# A Nanobody Against a Bacterial MPN Domain-Containing Protein

Target, a bacterial MPN domain-containing protein: MGSQPTFNYSTADEVIDAAKHIMESMMEQRDTLLTSPDLVRQYLMMRLGRAEREIFCVIFLDNQNRLIAADDLFMGTIDGASVYPREVLKAALKYNAAAVLLAHNHPSGVVEPSQADQRITQRLQAALEFIDVRVLDHFVVSGTESTSFAERGLL

Starting nanobody, numbered sequentially along the chain: QVQLVESGGGLVRPGGSLRLSCAASGSNFGIYDMGWYRQAPGKQRELVARIKVFGATNYADSVKGRFTISRDNAKNAVYLQMNSLKPEDTAVYYCNAERNGDPDENYWGQGTQVTVSS

Computed backbone of the complex, before any changes:
């Protein structure tokens, strides 16, 4: 048959979800990061930027930095009491990850990393080091803005 | 193994510009943090600029606002745009590729000379 497929979406949420799945598929491919240098930041802004509550997301990567999975592991106020390193470790082992990217949003609109964000990141990095999993960066996202810990010298 | 080859060095007058290039071969360039270091005669090698796997950049204070690092993972290349060059920028510039947390994956080019002189 000569018909072409069409894309049919009824809501903005459906469009956003479709775009996220396309970006995830791209990040799973070999050498995709070579052709889309800011894809991860764009994906995280799309995934987390509209959230009205804090979400702590972990992107699990293989040894070639391809996407294995992206999980929203913690929700609500993100601080040292609400982020549990053992849950991140369990997921990293489940996926056999070699590296992670950390991300969370600030519904307030301020993308500056807080001291609490820095302490959580240091704790997670120390914990993941025991199982040879690298923390490559931590992004703070709000709306269409983002900040990187690595850019700030915090990683 | 990763092999790195620098190019673009040369002689330039103060206030001038140069663009250094580093071509990488031998493996997937996109998994490495890339950097430019420099070494003047009799001095220790120092970091000039670094660009992380996912695009985060860091600069030495002495070059902020004048130098820009960038990468093109599709071409296995990293660049250093050097503007407003000063005599103190004179050095051999080295490209570096390293993997976060793995001391065994740290690779260096042979360097390219940059000379800033009137």

All structures and binding outcomes here were predicted by computer, not measured.

## 1. Ala56Asn/Arg99Lys

After Ala56Asn/Arg99Lys, predicted binding was far weaker than in the starting design, the initial incumbent. In CDR2, Ala56 had rested against target Ala150 and Glu151. In CDR3, Arg99 had hydrogen-bonded to the side chain and backbone of target Asn63 and lain against target Arg134. The variant had no reliable pose, and either mutation could have been responsible.

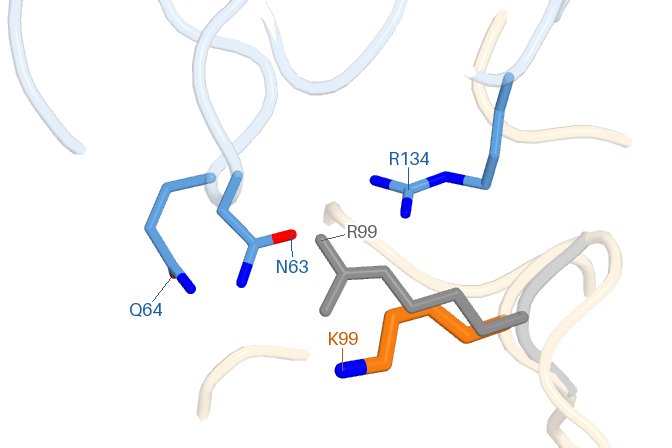
Arg99Lys overlaid on the earlier pose near Asn63, Gln64 and Arg134, with the old side chain gray, the new one orange and target residues blue. Dashes in these pictures mark polar contacts in a single prediction; a bond that most other predictions lack is treated as absent in the text.

## 2. Ile31Thr/Thr57Tyr

The Ile31Thr/Thr57Tyr variant was expected to bind far less tightly than the incumbent. Ile31 of CDR1 had packed against target Gln64 and Asn65, while Thr57 of CDR2 only grazed target Glu151. Lost nonpolar surface at 31 or added bulk at 57 might explain why no convincing complex emerged.

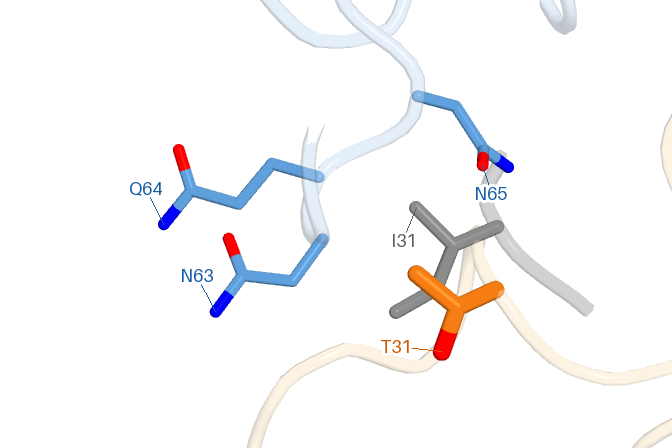
Ile31Thr beside target Asn63, Gln64 and Asn65.

## 3. Arg99Asn

With Arg99Asn, computed binding weakened sharply, and the pose became uncertain. This mutation isolated the importance of Arg99. Asparagine can donate hydrogen bonds, but it probably lacked the reach to replace arginine at target Asn63.

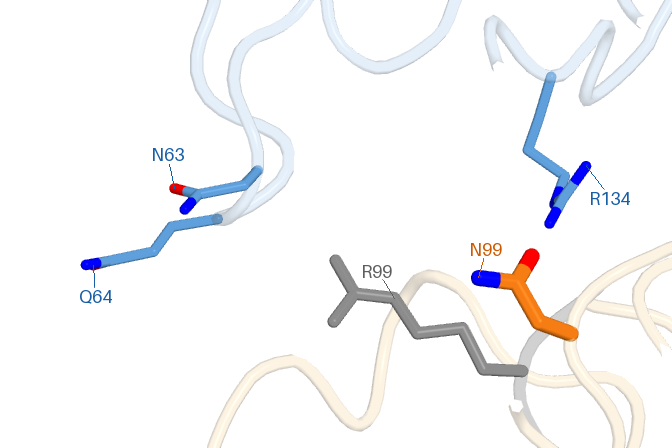
Arg99Asn with target Asn63, Gln64 and Arg134.

## 4. Arg99Glu

Arg99Glu brought a large predicted loss in complex formation, leaving no dependable pose. Glutamate removed the like-charge pairing with target Arg134, but it could not donate hydrogen bonds to target Asn63. Those bonds apparently mattered more than charge complementarity.

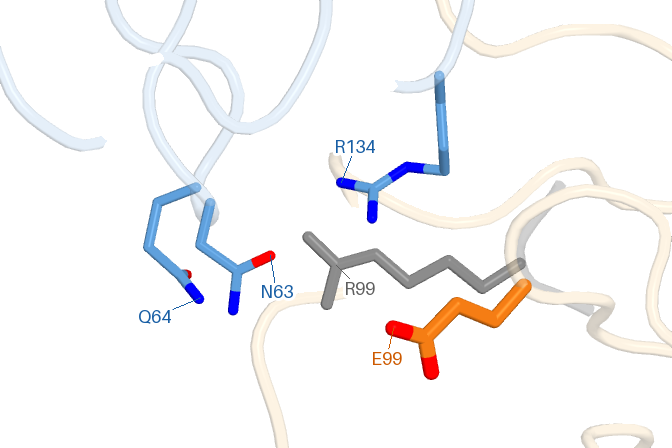
Arg99Glu overlaid on the earlier pose near target Asn63, Gln64 and Arg134.

## 5. Ile31Val/Phe54Ile

The Ile31Val/Phe54Ile variant was predicted to bind much worse and was dropped. Phe54 of CDR2 had occupied a hydrophobic patch formed by target Leu33, Val40, Leu101 and Leu136. Branching close to the backbone may have suited that patch poorly, or valine may have covered target Gln64 and Asn65 less well. No credible pose distinguished these possibilities.

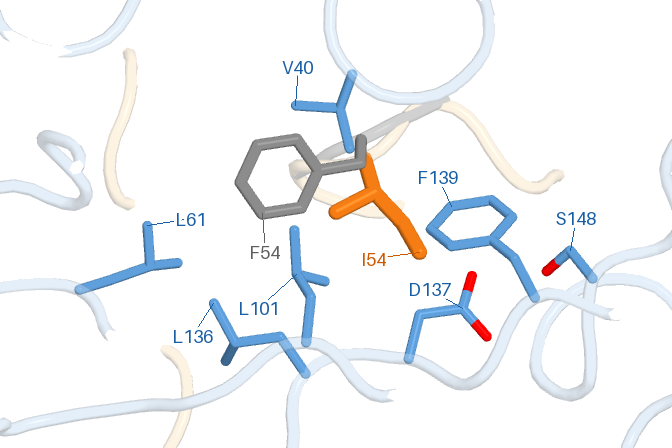
Phe54Ile overlaid on the earlier pose among target Val40, Leu61, Leu101, Leu136 and Phe139.

## 6. Phe54Leu

Phe54Leu yielded a firmer modelled grip and became the incumbent. Leucine kept target Leu33 and Leu101, gave up Val40 and Leu136, and reached Phe139, so the patch evidently did not require an aromatic ring.

Elsewhere, binder Asn28 gained a hydrogen bond to target Asp31, and binder Lys52 to the backbone of target Leu155, while binder Asn100 lost its bond to the backbone of target Val135. The benefit may have come partly from this resettling.

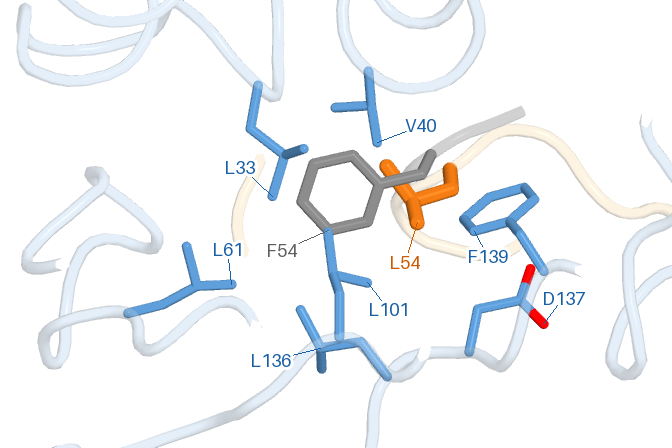
Phe54Leu among target Leu33, Val40, Leu101, Leu136 and Phe139.

## 7. Ala56Lys/Arg99Leu

After Ala56Lys/Arg99Leu, the binder was predicted to hold far more loosely, with no trustworthy pose. Leucine's side chain could not hydrogen-bond to target Asn63, which alone might have sufficed. Whether lysine fitted against target Ala150 and Glu151 remained unknown.

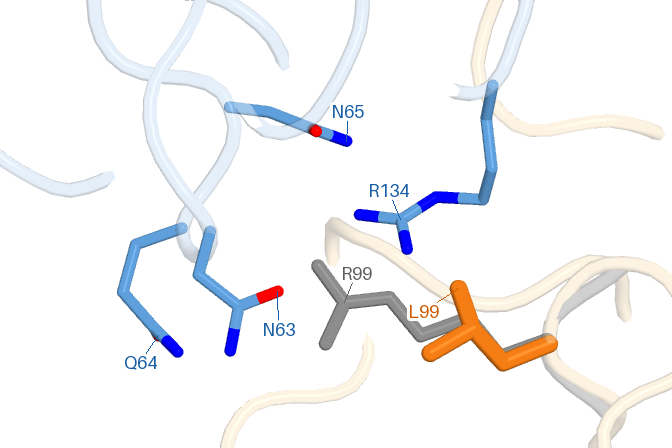
Arg99Leu overlaid on the earlier pose near target Asn63, Gln64, Asn65 and Arg134.

## 8. Gly30His/Lys52Arg

The Gly30His/Lys52Arg variant was expected to bind more tightly and replaced the incumbent. Gly30 of CDR1 had only brushed target Leu34 and Asn65, whereas histidine hydrogen-bonded to the backbone of target Gln64. In CDR2, Arg52 preserved the bond to the target Leu155 backbone and added packing against target Ala150. Either mutation could have supplied the gain.

Binder Asn58 and Asn100 also formed hydrogen bonds to the backbone of target Ala150 and Val135, respectively. In exchange, binder Asn28, Leu54 and framework Asn73 lost their respective contacts with target Asp31, Leu33 and the Leu34 backbone.

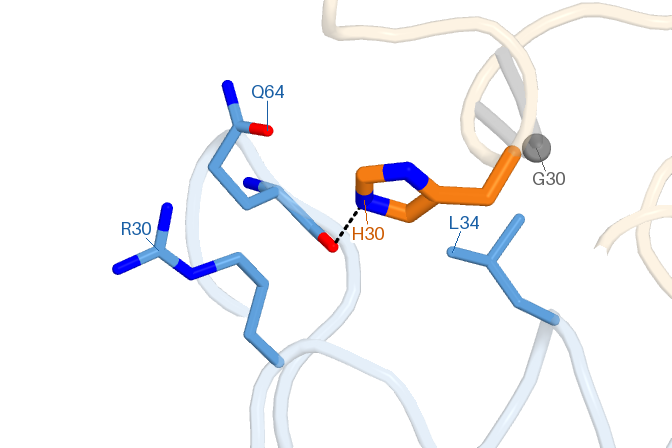
Gly30His beside target Arg30, Leu34 and Gln64.

## 9. Thr57Leu

With Thr57Leu, predicted binding held about steady, and the incumbent stayed. Like threonine, leucine merely skimmed target Glu151, although binder Leu54 regained target Leu33. The side chain at 57 seemed too peripheral for extra hydrophobic surface to help.

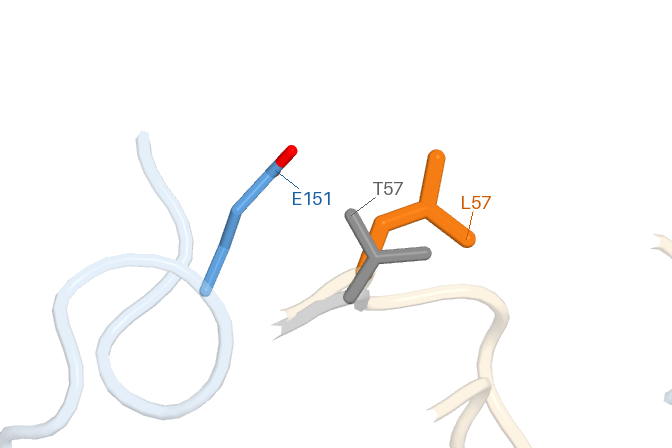
Thr57Leu next to target Glu151.

## 10. Leu54Met/Ala56Asp

Leu54Met/Ala56Asp caused a steep computed loss of binding, and no clear pose survived. Flexible methionine replaced the leucine packed against target Leu101, while aspartate put a negative charge at a position adjoining target Glu151. Repulsion or crowding there was plausible, though methionine could not be excluded as the cause.

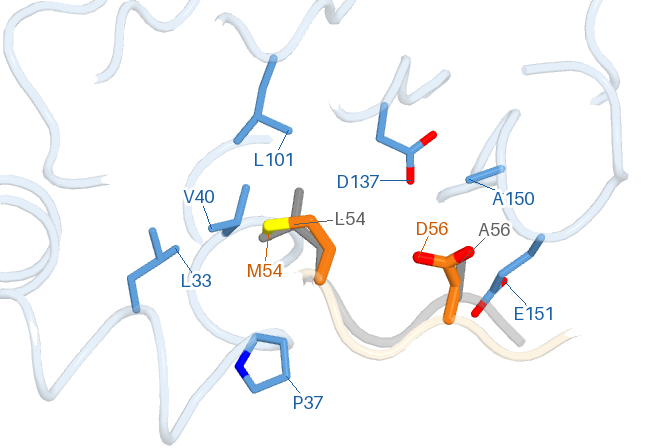
Leu54Met/Ala56Asp with target Leu33, Val40, Leu101, Ala150 and Glu151.

## 11. Thr57Val/Asn58Pro

The Thr57Val/Asn58Pro variant was modelled as a much poorer binder and was set aside. Valine still grazed target Glu151, but proline at 58 lost the hydrogen bond to the target Ala150 backbone and made no lasting contact. Binder His30 also lost its bond to target Gln64. Proline, which lacks a hydrogen-bond donor and constrains the loop, was the likelier cause.

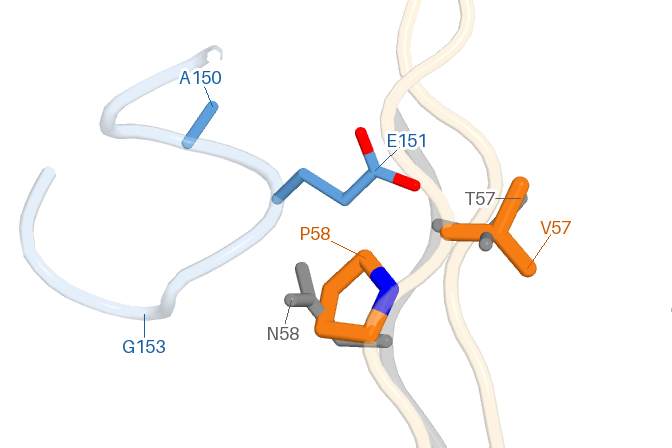
Thr57Val/Asn58Pro near target Ala150, Glu151 and Gly153.

## 12. Arg52Pro/Thr57Asp

Arg52Pro/Thr57Asp yielded a far looser predicted grip, without a well-defined pose. Proline removed the long side chain that had packed against target Ala150 and bonded to the target Leu155 backbone. Aspartate may have compounded this by bringing negative charge near target Glu151.

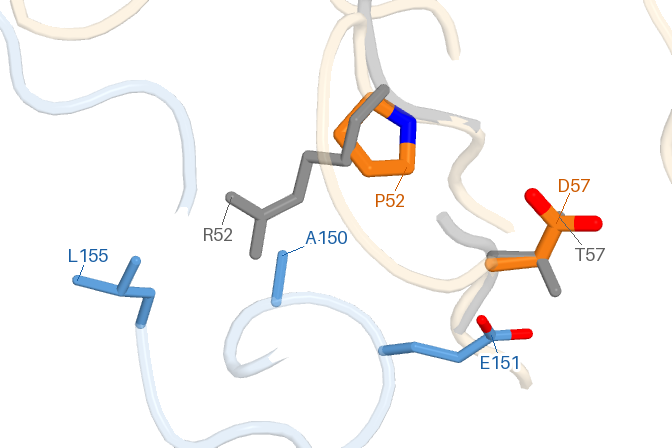
Arg52Pro/Thr57Asp overlaid on the earlier pose near target Ala150, Glu151 and Leu155.

## 13. Arg99Glu

After Arg99Glu, now applied to the current incumbent, predicted binding again fell steeply and the complex could not be placed with confidence. The contacts acquired through CDR1 and CDR2 apparently could not compensate for the hydrogen bonds to target Asn63.

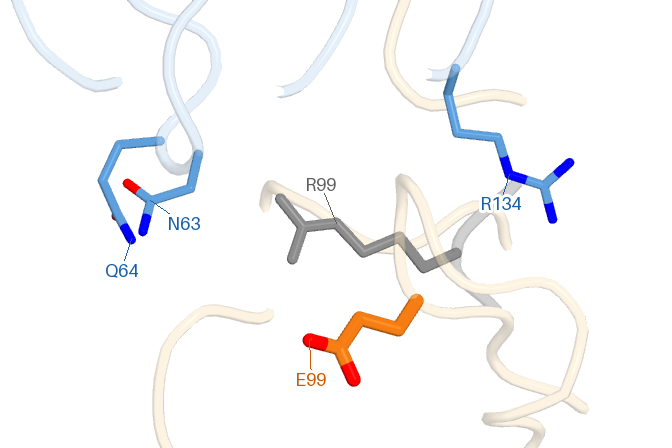
Arg99Glu with target Asn63, Gln64 and Arg134.

## 14. Asn28Arg/Asn58Leu

The Asn28Arg/Asn58Leu variant was expected to bind far less tightly and gave no reliable pose. Asn28 of CDR1 had by now only a glancing contact with target Gln64, whereas Asn58 bonded to the target Ala150 backbone. As with proline, losing the amide at 58 offered an explanation, although the bulky new arginine might also have interfered.

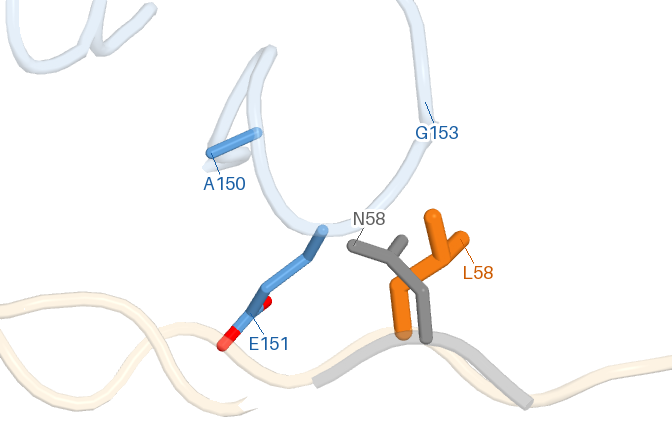
Asn58Leu near target Ala150, Glu151 and Gly153.

## 15. Leu54Phe/Thr57Lys

With Leu54Phe/Thr57Lys, computed binding improved, and the variant became the incumbent. Leu54 had packed only against target Leu101; the restored ring also reached target Val40, Leu61, Asn65 and Leu136. Lys57 hydrogen-bonded to target Glu151 through its own backbone, with no salt bridge evident. Binder Asn100 gained packing against target Leu136, while binder Arg99 lost its packing against target Arg134.

Since leucine had earlier been favored over phenylalanine, either the preference at 54 depended on the surrounding residues or Lys57 supplied the gain.

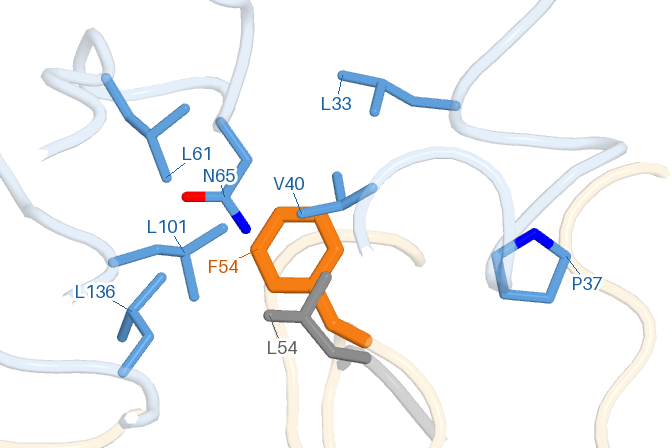
Leu54Phe among target Val40, Leu61, Asn65, Leu101 and Leu136.

## 16. Val53Thr/Asp102Asn

Val53Thr/Asp102Asn produced a predicted loss of binding and was not retained. In CDR2, Val53 had lightly touched target Asn65 and Leu136, whereas threonine brushed target Pro37 and Asn65. In CDR3, Asp102 had no persistent contact, and asparagine only grazed target Arg134. These faint contacts did not explain the decline.

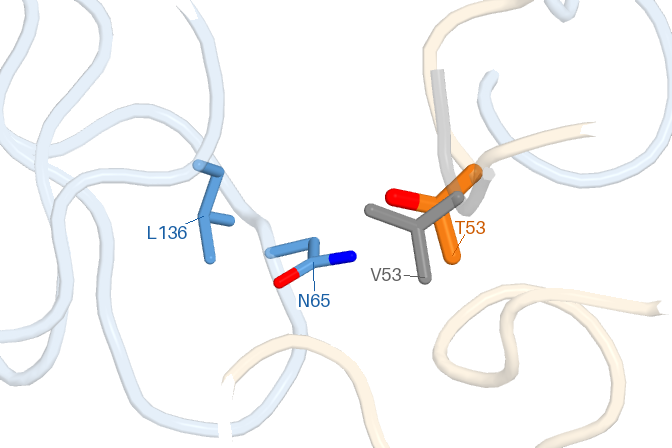
Val53Thr beside target Asn65 and Leu136.

## 17. Ser27Trp/Phe54Tyr

The Ser27Trp/Phe54Tyr variant was predicted to bind much worse, lacked a convincing pose and was discarded. Ser27 of CDR1 had made no stable target contact. Tyrosine may have forced a hydroxyl into the largely nonpolar patch around target Val40, Leu61, Leu101 and Leu136, but the large tryptophan could also have been disruptive.

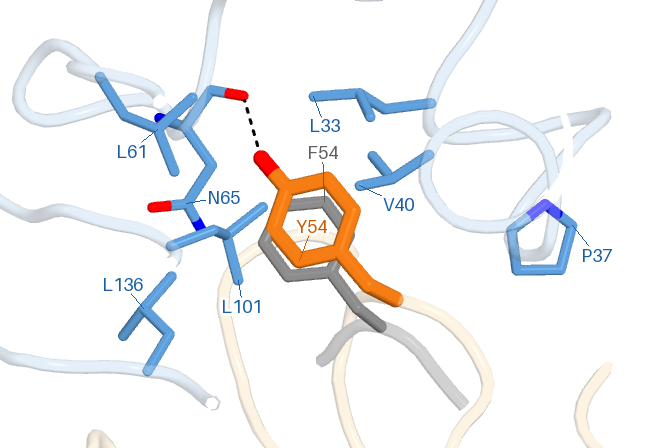
Phe54Tyr among target Val40, Leu61, Asn65, Leu101 and Leu136.

## The Resulting Design and the Target's Preferences

The best design came from trial 15 and differed from the start by Gly30His/Lys52Arg/Thr57Lys. It was predicted to bind far better than the starting nanobody, with moderate confidence in the modelled interface.

Final sequence: QVQLVESGGGLVRPGGSLRLSCAASGSNFHIYDMGWYRQAPGKQRELVARIRVFGAKNYADSVKGRFTISRDNAKNAVYLQMNSLKPEDTAVYYCNAERNGDPDENYWGQGTQVTVSS

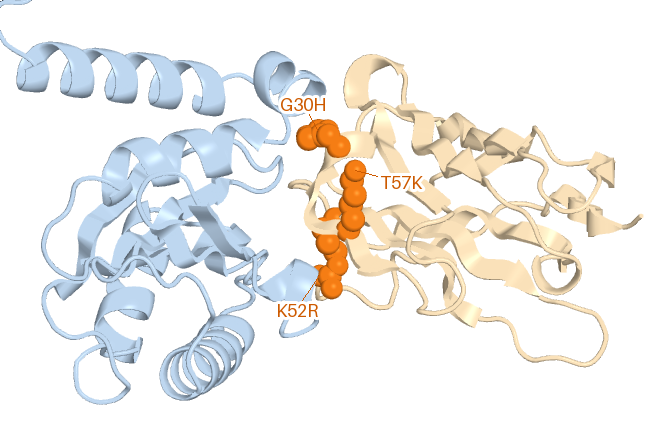
The final complex, with the target pale blue, the binder pale orange and side chains differing from the start as orange spheres.

The predictions favored a hydrophobic anchor surrounded by hydrogen bonds to the target's backbone. The anchor was phenylalanine or leucine at binder position 54, set into the patch around target Leu101. Arg99, a long hydrogen-bond donor to target Asn63, had the firmest support: every replacement fared badly, despite arginine's proximity to target Arg134.

Along target Ala150, Glu151 and Leu155, the favored arrangement comprised the long donor Arg52, the small Ala56, the polar Asn58 and the backbone of Lys57. Binder His30 and Ile31 engaged target Gln64, His30 and Asn73 packed against target Leu34, and binder Asn100 rested on target Leu136.

Beyond keeping Arg99, the predictions argued against isoleucine, methionine or tyrosine at 54, larger residues at 56, acidic residues near target Glu151, proline at 52 or 58, leucine at 58 and smaller residues at 31. These cautions all came from paired mutations and therefore remained tentative.